Mutational analysis of a minibinder against a GyrI-like domain protein

The starting design was a 92-residue minibinder that lay with its first helix and second strand against a largely loop-built surface of a GyrI-like domain-containing protein from Bacteroidales. All structures here were modeled, and every effect on binding is a prediction, not a measurement.

Target sequence: MRITTVKAKKVMKFTTNATLKDLDKYTGTKPSELYAEAQRCGYQTMEPQIWQYTGPDGKPDTVFKLEIMLPIIGDGNGLKPEGFEIGEAKEFKALQTLHEGPWAELGPVYCKLMKHVADNALQTTGVTREVYIRCDFENQENCITEVMIGLV

Starting design: MSRRRFSRAERRRVRPKLERQAEELGRYLLEYSGEPLSPEEREEALRELAEQLFEAMVEDYERSGEPLGTVRVEVGGEIYSLHINYERIANQ

Predicted structure:
Amino acid sequence: MRITTVKAKKVMKFTTNATLKDLDKYTGTKPSELYAEAQRCGYQTMEPQIWQYTGPDGKPDTVFKLEIMLPIIGDGNGLKPEGFEIGEAKEFKALQTLHEGPWAELGPVYCKLMKHVADNALQTTGVTREVYIRCDFENQENCITEVMIGLV
Amino acid sequence: MSRRRFSRAERRRVRPKLERQAEELGRYLLEYSGEPLSPEEREEALRELAEQLFEAMVEDYERSGEPLGTVRVEVGGEIYSLHINYERIANQ
Repeated sequence: MRITTVKAKKVMKFTTNATLKDLDKYTGTKPSELYAEAQRCGYQTMEPQIWQYTGPDGKPDTVFKLEIMLPIIGDGNGLKPEGFEIGEAKEFKALQTLHEGPWAELGPVYCKLMKHVADNALQTTGVTREVYIRCDFENQENCITEVMIGLV
Repeated sequence: MSRRRFSRAERRRVRPKLERQAEELGRYLLEYSGEPLSPEEREEALRELAEQLFEAMVEDYERSGEPLGTVRVEVGGEIYSLHINYERIANQ
């Protein structure tokens, strides 16, 4: 794991309030719709999709803000997004690690990151990101997810 | 949805469109990457990037026959994975 700063990037995004226990209910088909909408508006899309969480505490009922962000480049075709918005994934300083394996194993990954934060007296922003480098829904052991804890 | 196959004639017709798309995409991607380049360095980098993108798109398009694909390219030490809609390009 390491401290890094990722640069700002233009995105199309979907924003919702969510809880960990009901995450799929709040997101529905928005991740795939985001790709289609960005293309409809004439943008070039790129991997990976970024999920940014503001305010989670690991408890199933805590309400947090979720931004599902898809990197885009280009000027579009003049159409306005419907149900989504153009925005920016801001410059982001974070404690970062790479997780290879099922998303169900992300809880322990966060625990290790938060232990490192505590051991080194780092100050967090309350913002975290999951960057889905590789998604393999049929064989989740092949997934690659970058987990980032935002730092002051 | 059924896999779409591209004929040899369709592939030949699409190649100049892929070349044009690769140039445009290379320009956007180089700007997005934020590489600090002089005008001469930028022109060279763009020529190299557009060529790499074109070759990657042609290889992907001809090998798979799929209307949608993903190509990867490295710029400034970072790898970018771009979504390519070959069917849309072919119909422009």

On the binder's second strand, Ser81 and His83 paired backbone to backbone with target Glu47 and Thr45, while Leu82 rested on target Met46. On the first helix, Leu25 met target Gln44, and Tyr28, Leu29 and Tyr32 gathered around target Ile73. All mutations were made in the binder, and each trial was built on and compared with the best design so far.

Trial 1 put phenylalanine in place of Tyr32 and tyrosine in place of Leu82, and predicted binding was greatly reduced. Tyr32 had touched target Lys9, Met46 and Ile73, sharing Met46 with Leu82. The variant could not be placed reliably, so the lost hydroxyl on the helix and the added bulk on the strand both remained possible causes.

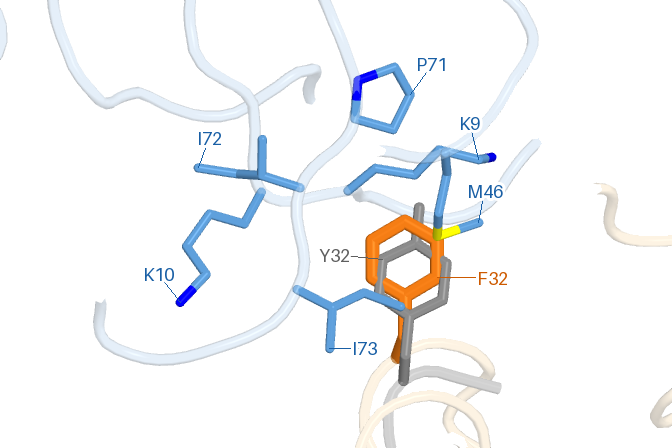
Phenylalanine in place of Tyr32 near target Lys9, Met46 and Ile73, with the old side chain gray, the new one orange and target residues blue. Each close-up shows one of several predicted models, with close polar atoms joined by dashes; the discussion ignores those that don't recur across predictions.

In trial 2, glutamate in place of His83 reduced predicted binding. The hydrogen bonds to target Gln44 and Thr45 survived, but packing against Thr45 and Met46 was lost. The new carboxylate also lay close to target Glu47, where like charges probably repelled.

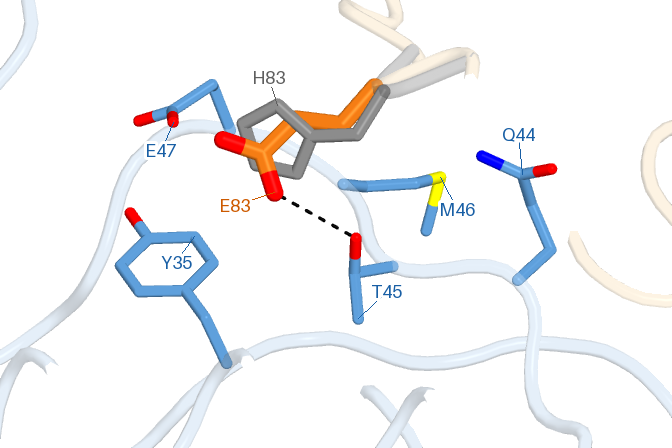
Glutamate in place of His83, with target Tyr35, Thr45 and Glu47.

In trial 3, asparagine in place of His83 improved predicted binding. It kept the histidine's contacts and added a hydrogen bond to target Glu47, although binder Ser81 stopped packing against that residue. A neutral amide can donate a hydrogen bond to a carboxylate, which plausibly explained the gain. Asn83 was carried forward.

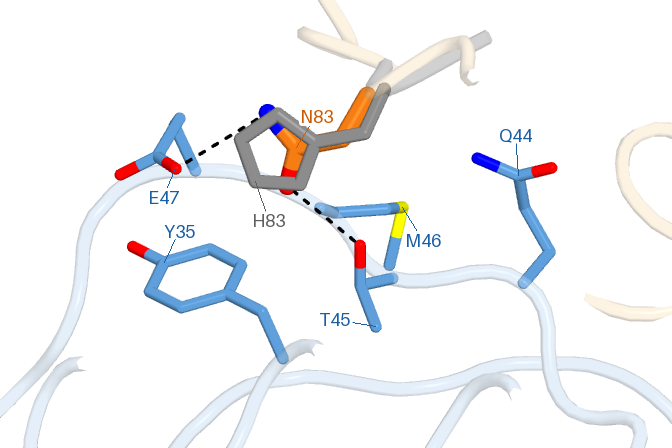
Asparagine in place of His83, with target Tyr35, Thr45 and Glu47.

Trial 4 tested arginine in place of Asn83, which sharply reduced predicted binding. No dependable bound arrangement emerged. A positive charge might seem suited to target Glu47, but arginine was perhaps too long for the space that asparagine occupied beside target Tyr35 and Thr45.

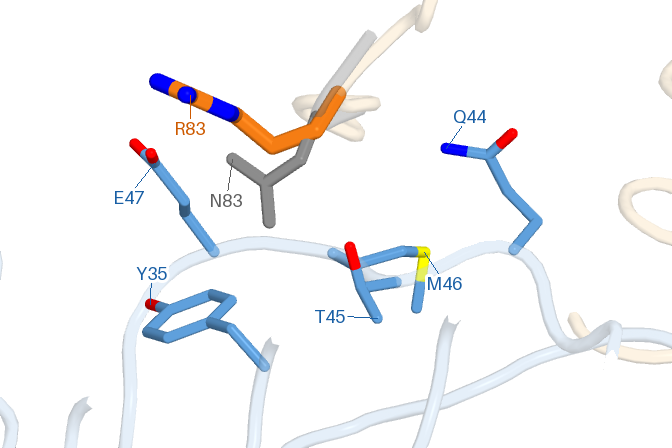
Arginine in place of Asn83, beside target Tyr35, Thr45 and Glu47.

With alanine in place of Ser81, trial 5 left predicted binding essentially unchanged. The backbone hydrogen bond to target Glu47 persisted, suggesting that the serine hydroxyl was dispensable. Alanine gained packing against Glu47, while binder Asn83 lost contact with target Tyr35. Serine was retained.

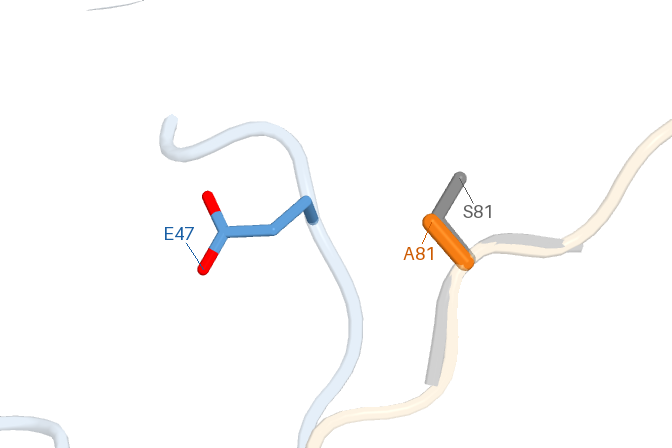
Alanine in place of Ser81, beside target Glu47.

Glutamine in place of Asn83, in trial 6, greatly reduced predicted binding. It still reached target Tyr35 and hydrogen-bonded to Gln44 and Thr45, but lost the bond to Glu47 and the packing along Thr45, Met46 and Glu47. An extra methylene apparently carried the same amide out of position.

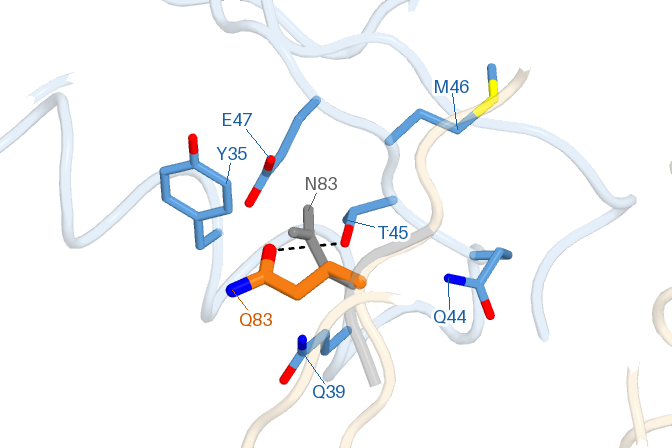
Glutamine in place of Asn83, with target Tyr35 and Gln44 through Glu47.

Trial 7 put isoleucine in place of Tyr28, and predicted binding improved. The tyrosine had reached from the first helix to target Ile73 and Gly74, whereas isoleucine touched only Ile73. Binder Asn83 also gained a hydrogen bond to the backbone of target Met46, so the more compact hydrophobic residue may have let the strand settle better. Ile28 was kept.

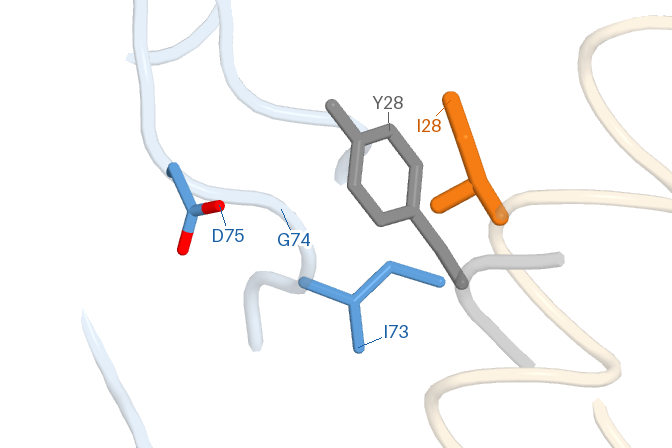
Isoleucine in place of Tyr28, near target Ile73, Gly74 and Asp75.

Trial 8 combined serine in place of Gly69 with glycine in place of Asn83, and predicted binding fell steeply. Position 69, on the first strand, had no lasting target contact in either form. Gly83 preserved the backbone bonds to target Gln44 and Thr45 but gave up all the side-chain interactions, while binder Asn85 gained contact with target Gln39. The missing asparagine was the likelier cause, though neither mutation was tested alone.

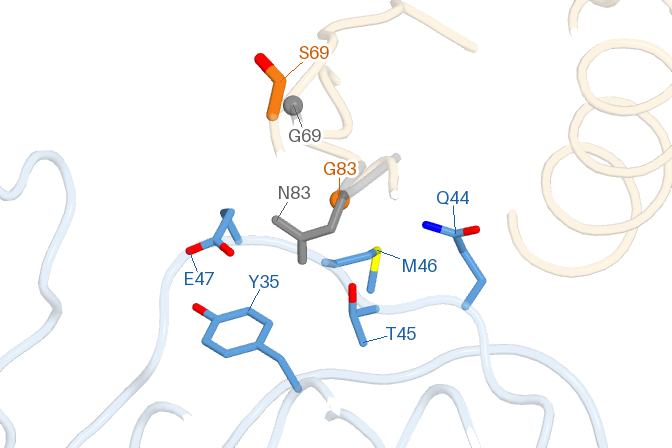
Glycine in place of Asn83 and serine in place of Gly69, with target Tyr35, Thr45 and Glu47.

In trial 9, glutamine in place of Leu29 and lysine in place of Arg88 greatly reduced predicted binding. Leu29 had only grazed target Ile73, as Arg88 on the third helix had grazed target Gln39. Such light contacts did not explain why the variant lacked a reliable placement.

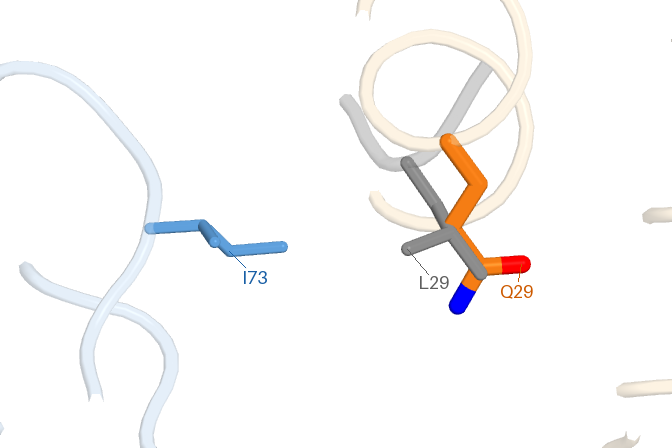
Glutamine in place of Leu29 near target Ile73, with the variant overlaid on the earlier design's pose.

Isoleucine in place of Asn83, in trial 10, left predicted binding much reduced. It packed against the same target residues and kept the bonds made by its own backbone, but its hydrocarbon side chain could not hydrogen-bond to target Thr45, Glu47 or the Met46 backbone. Binder Ser81 gained a bond to Glu47, apparently too little to compensate. Filling this site thus seemed insufficient without polar groups.

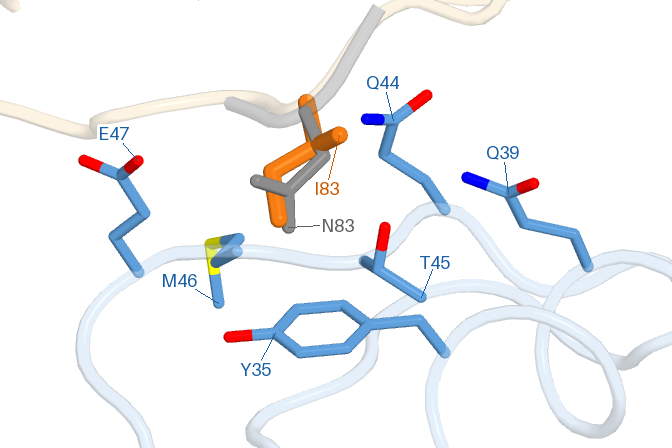
Isoleucine in place of Asn83, among target Tyr35, Thr45, Met46 and Glu47.

Trial 11 introduced aspartate in place of Leu25 and strongly reduced predicted binding. Leucine had lain against target Gln44, and the variant found no convincing position on the target. A short, charged side chain probably could not reproduce that packing and would be costly to shield from water.

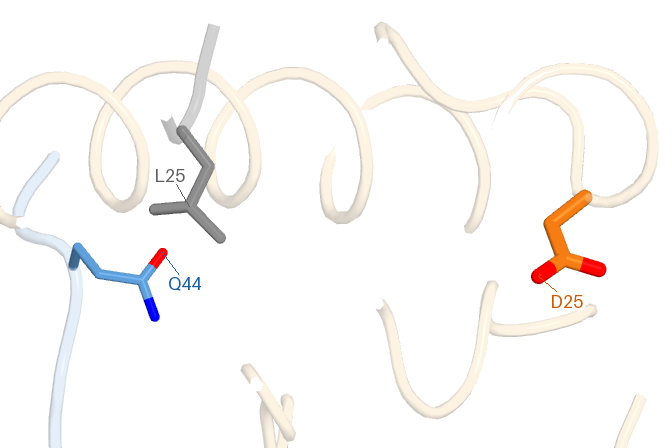
Aspartate in place of Leu25 near target Gln44, superimposed on the earlier design's pose.

In trial 12, tryptophan in place of Glu78 greatly reduced predicted binding. This second-strand position went from brushing target Lys7 to packing against it, but the binder shifted. Its Tyr80 lost contact with target Met46, and its Asn83 lost the bond to that residue's backbone. The large ring seemed to gain a peripheral contact at the expense of central ones.

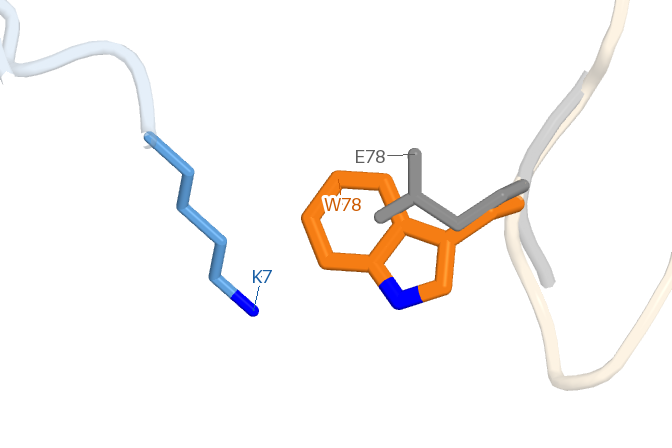
Tryptophan in place of Glu78, beside target Lys7.

Trial 13 paired valine in place of Ile28 with asparagine in place of Tyr32, and predicted binding stayed about the same. Both smaller residues still touched target Ile73, which may explain the tolerance, and binder Leu82 gained contact with target Gln44. Neither mutation was adopted.

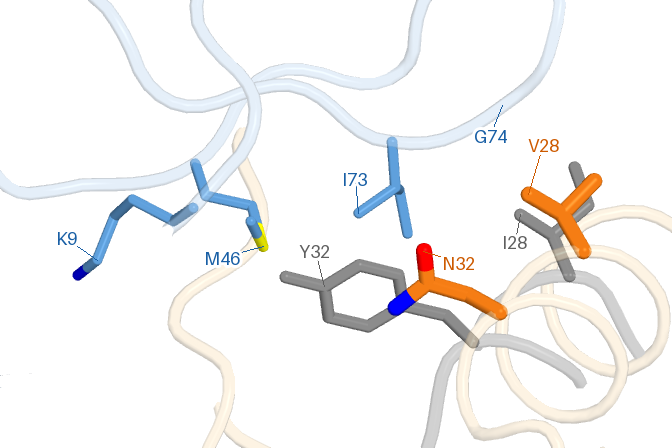
Asparagine in place of Tyr32 and valine in place of Ile28, with target Lys9, Met46 and Ile73.

Lysine in place of Tyr32 and aspartate in place of Asn83, in trial 14, sharply reduced predicted binding. The complex could not be modeled with confidence. Aspartate has asparagine's shape but would face target Glu47 with a negative charge and no side-chain donor, while lysine would bring charge toward target Ile73. Either could have contributed.

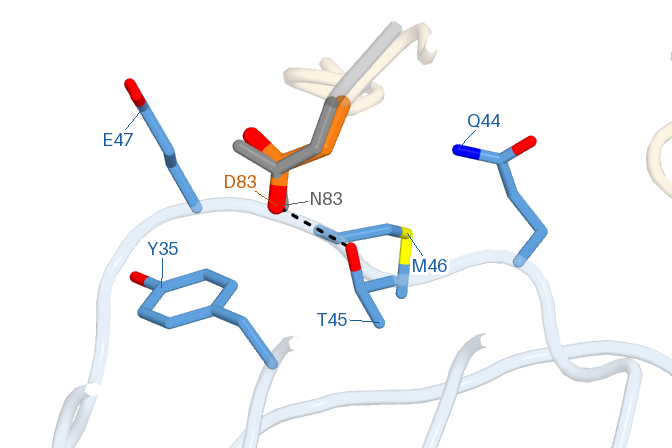
Aspartate in place of Asn83, near target Thr45, Met46 and Glu47.

Trial 15 put aspartate in place of Leu25 and alanine in place of Ile28, and predicted binding was greatly reduced. The original residues had packed against target Gln44 and Ile73, respectively, and the variant's placement was uncertain. Asp25 alone had done similar damage, so the alanine's effect could not be judged.

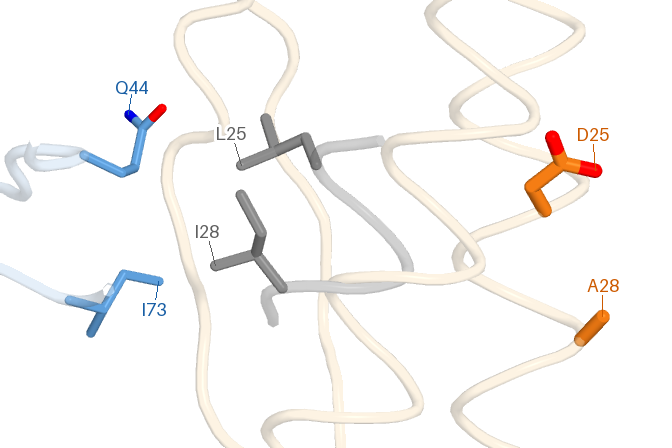
Aspartate in place of Leu25 and alanine in place of Ile28, overlaid on the earlier design's pose beside target Gln44 and Ile73.

Trial 16 put isoleucine in place of both Thr70 and Val71, and predicted binding was improved. On the first strand, Thr70 had scarcely reached target Glu47, whereas Ile70 packed against it, perhaps along the nonpolar part of its side chain. Position 71 had no persistent target contact before or after, though it might have altered the binder's own packing. The effects were not separated, and both mutations were carried forward.

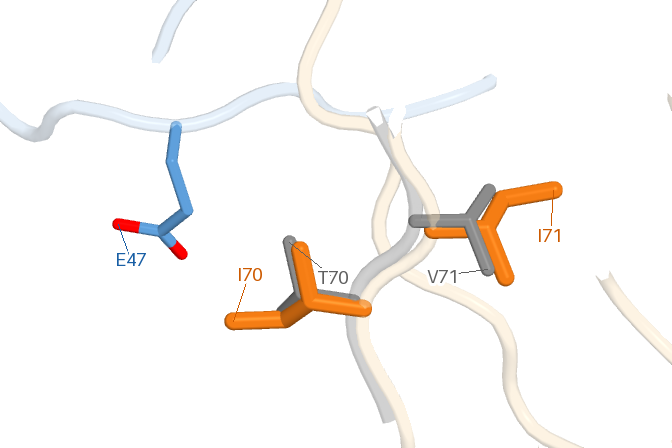
Isoleucine in place of Thr70 and of Val71, with target Glu47.

With aspartate in place of Glu62, predicted binding in trial 17 was effectively unchanged. This second-helix position kept its charge, and neither residue engaged the target steadily. Glutamate was retained.

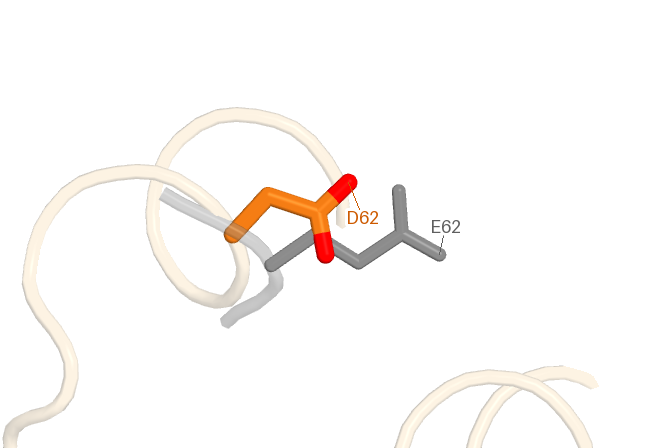
Aspartate in place of Glu62, with no target residue near enough to be drawn.

In trial 18, phenylalanine in place of Leu25 and isoleucine in place of Leu82 greatly reduced predicted binding. Phe25 still met target Gln44, but position 82 exchanged its contact with target Met46 for one with Gln44, and binder Ser81 gained packing against target Glu47. The lost Met46 contact or crowding by the aromatic ring may have been responsible.

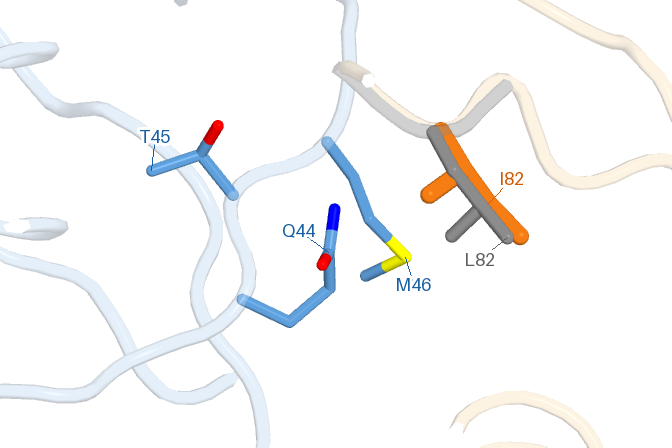
Isoleucine in place of Leu82, beside target Gln44, Thr45 and Met46.

The best design overall came from trial 16. It carried asparagine in place of His83 and isoleucine in place of Tyr28, Thr70 and Val71. Its interface was modeled with confidence, and its predicted binding was greatly improved over the start.

Final design: MSRRRFSRAERRRVRPKLERQAEELGRILLEYSGEPLSPEEREEALRELAEQLFEAMVEDYERSGEPLGIIRVEVGGEIYSLNINYERIANQ

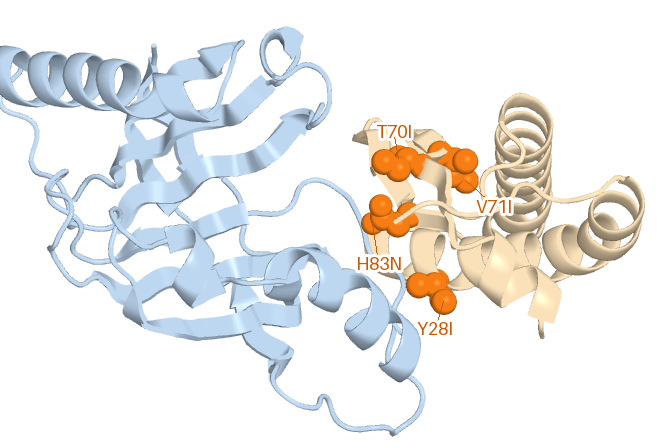
The final complex, with the target pale blue, the binder pale orange and side chains that differ from the start as orange spheres.

The predictions favored a binder strand paired with the backbone of target Thr45 and Glu47, carrying at position 83 a short, neutral amide that hydrogen-bonded to Thr45, Glu47 and the Met46 backbone. Position 81 accepted serine or alanine. Around this center, the favored design set Tyr80 and Leu82 against target Met46, Asn85 against target Gln39, and Ile70, introduced together with Ile71, against target Glu47. On the helix, the models favored leucine at 25 against target Gln44 and a compact aliphatic residue at 28 against target Ile73, while Tyr32 could give way to asparagine when valine occupied 28. They disfavored longer, charged or purely hydrophobic replacements for Asn83, aspartate at 25 and tryptophan at 78. Changes to Leu29 or Leu82 also called for caution, although that evidence came only from paired mutations.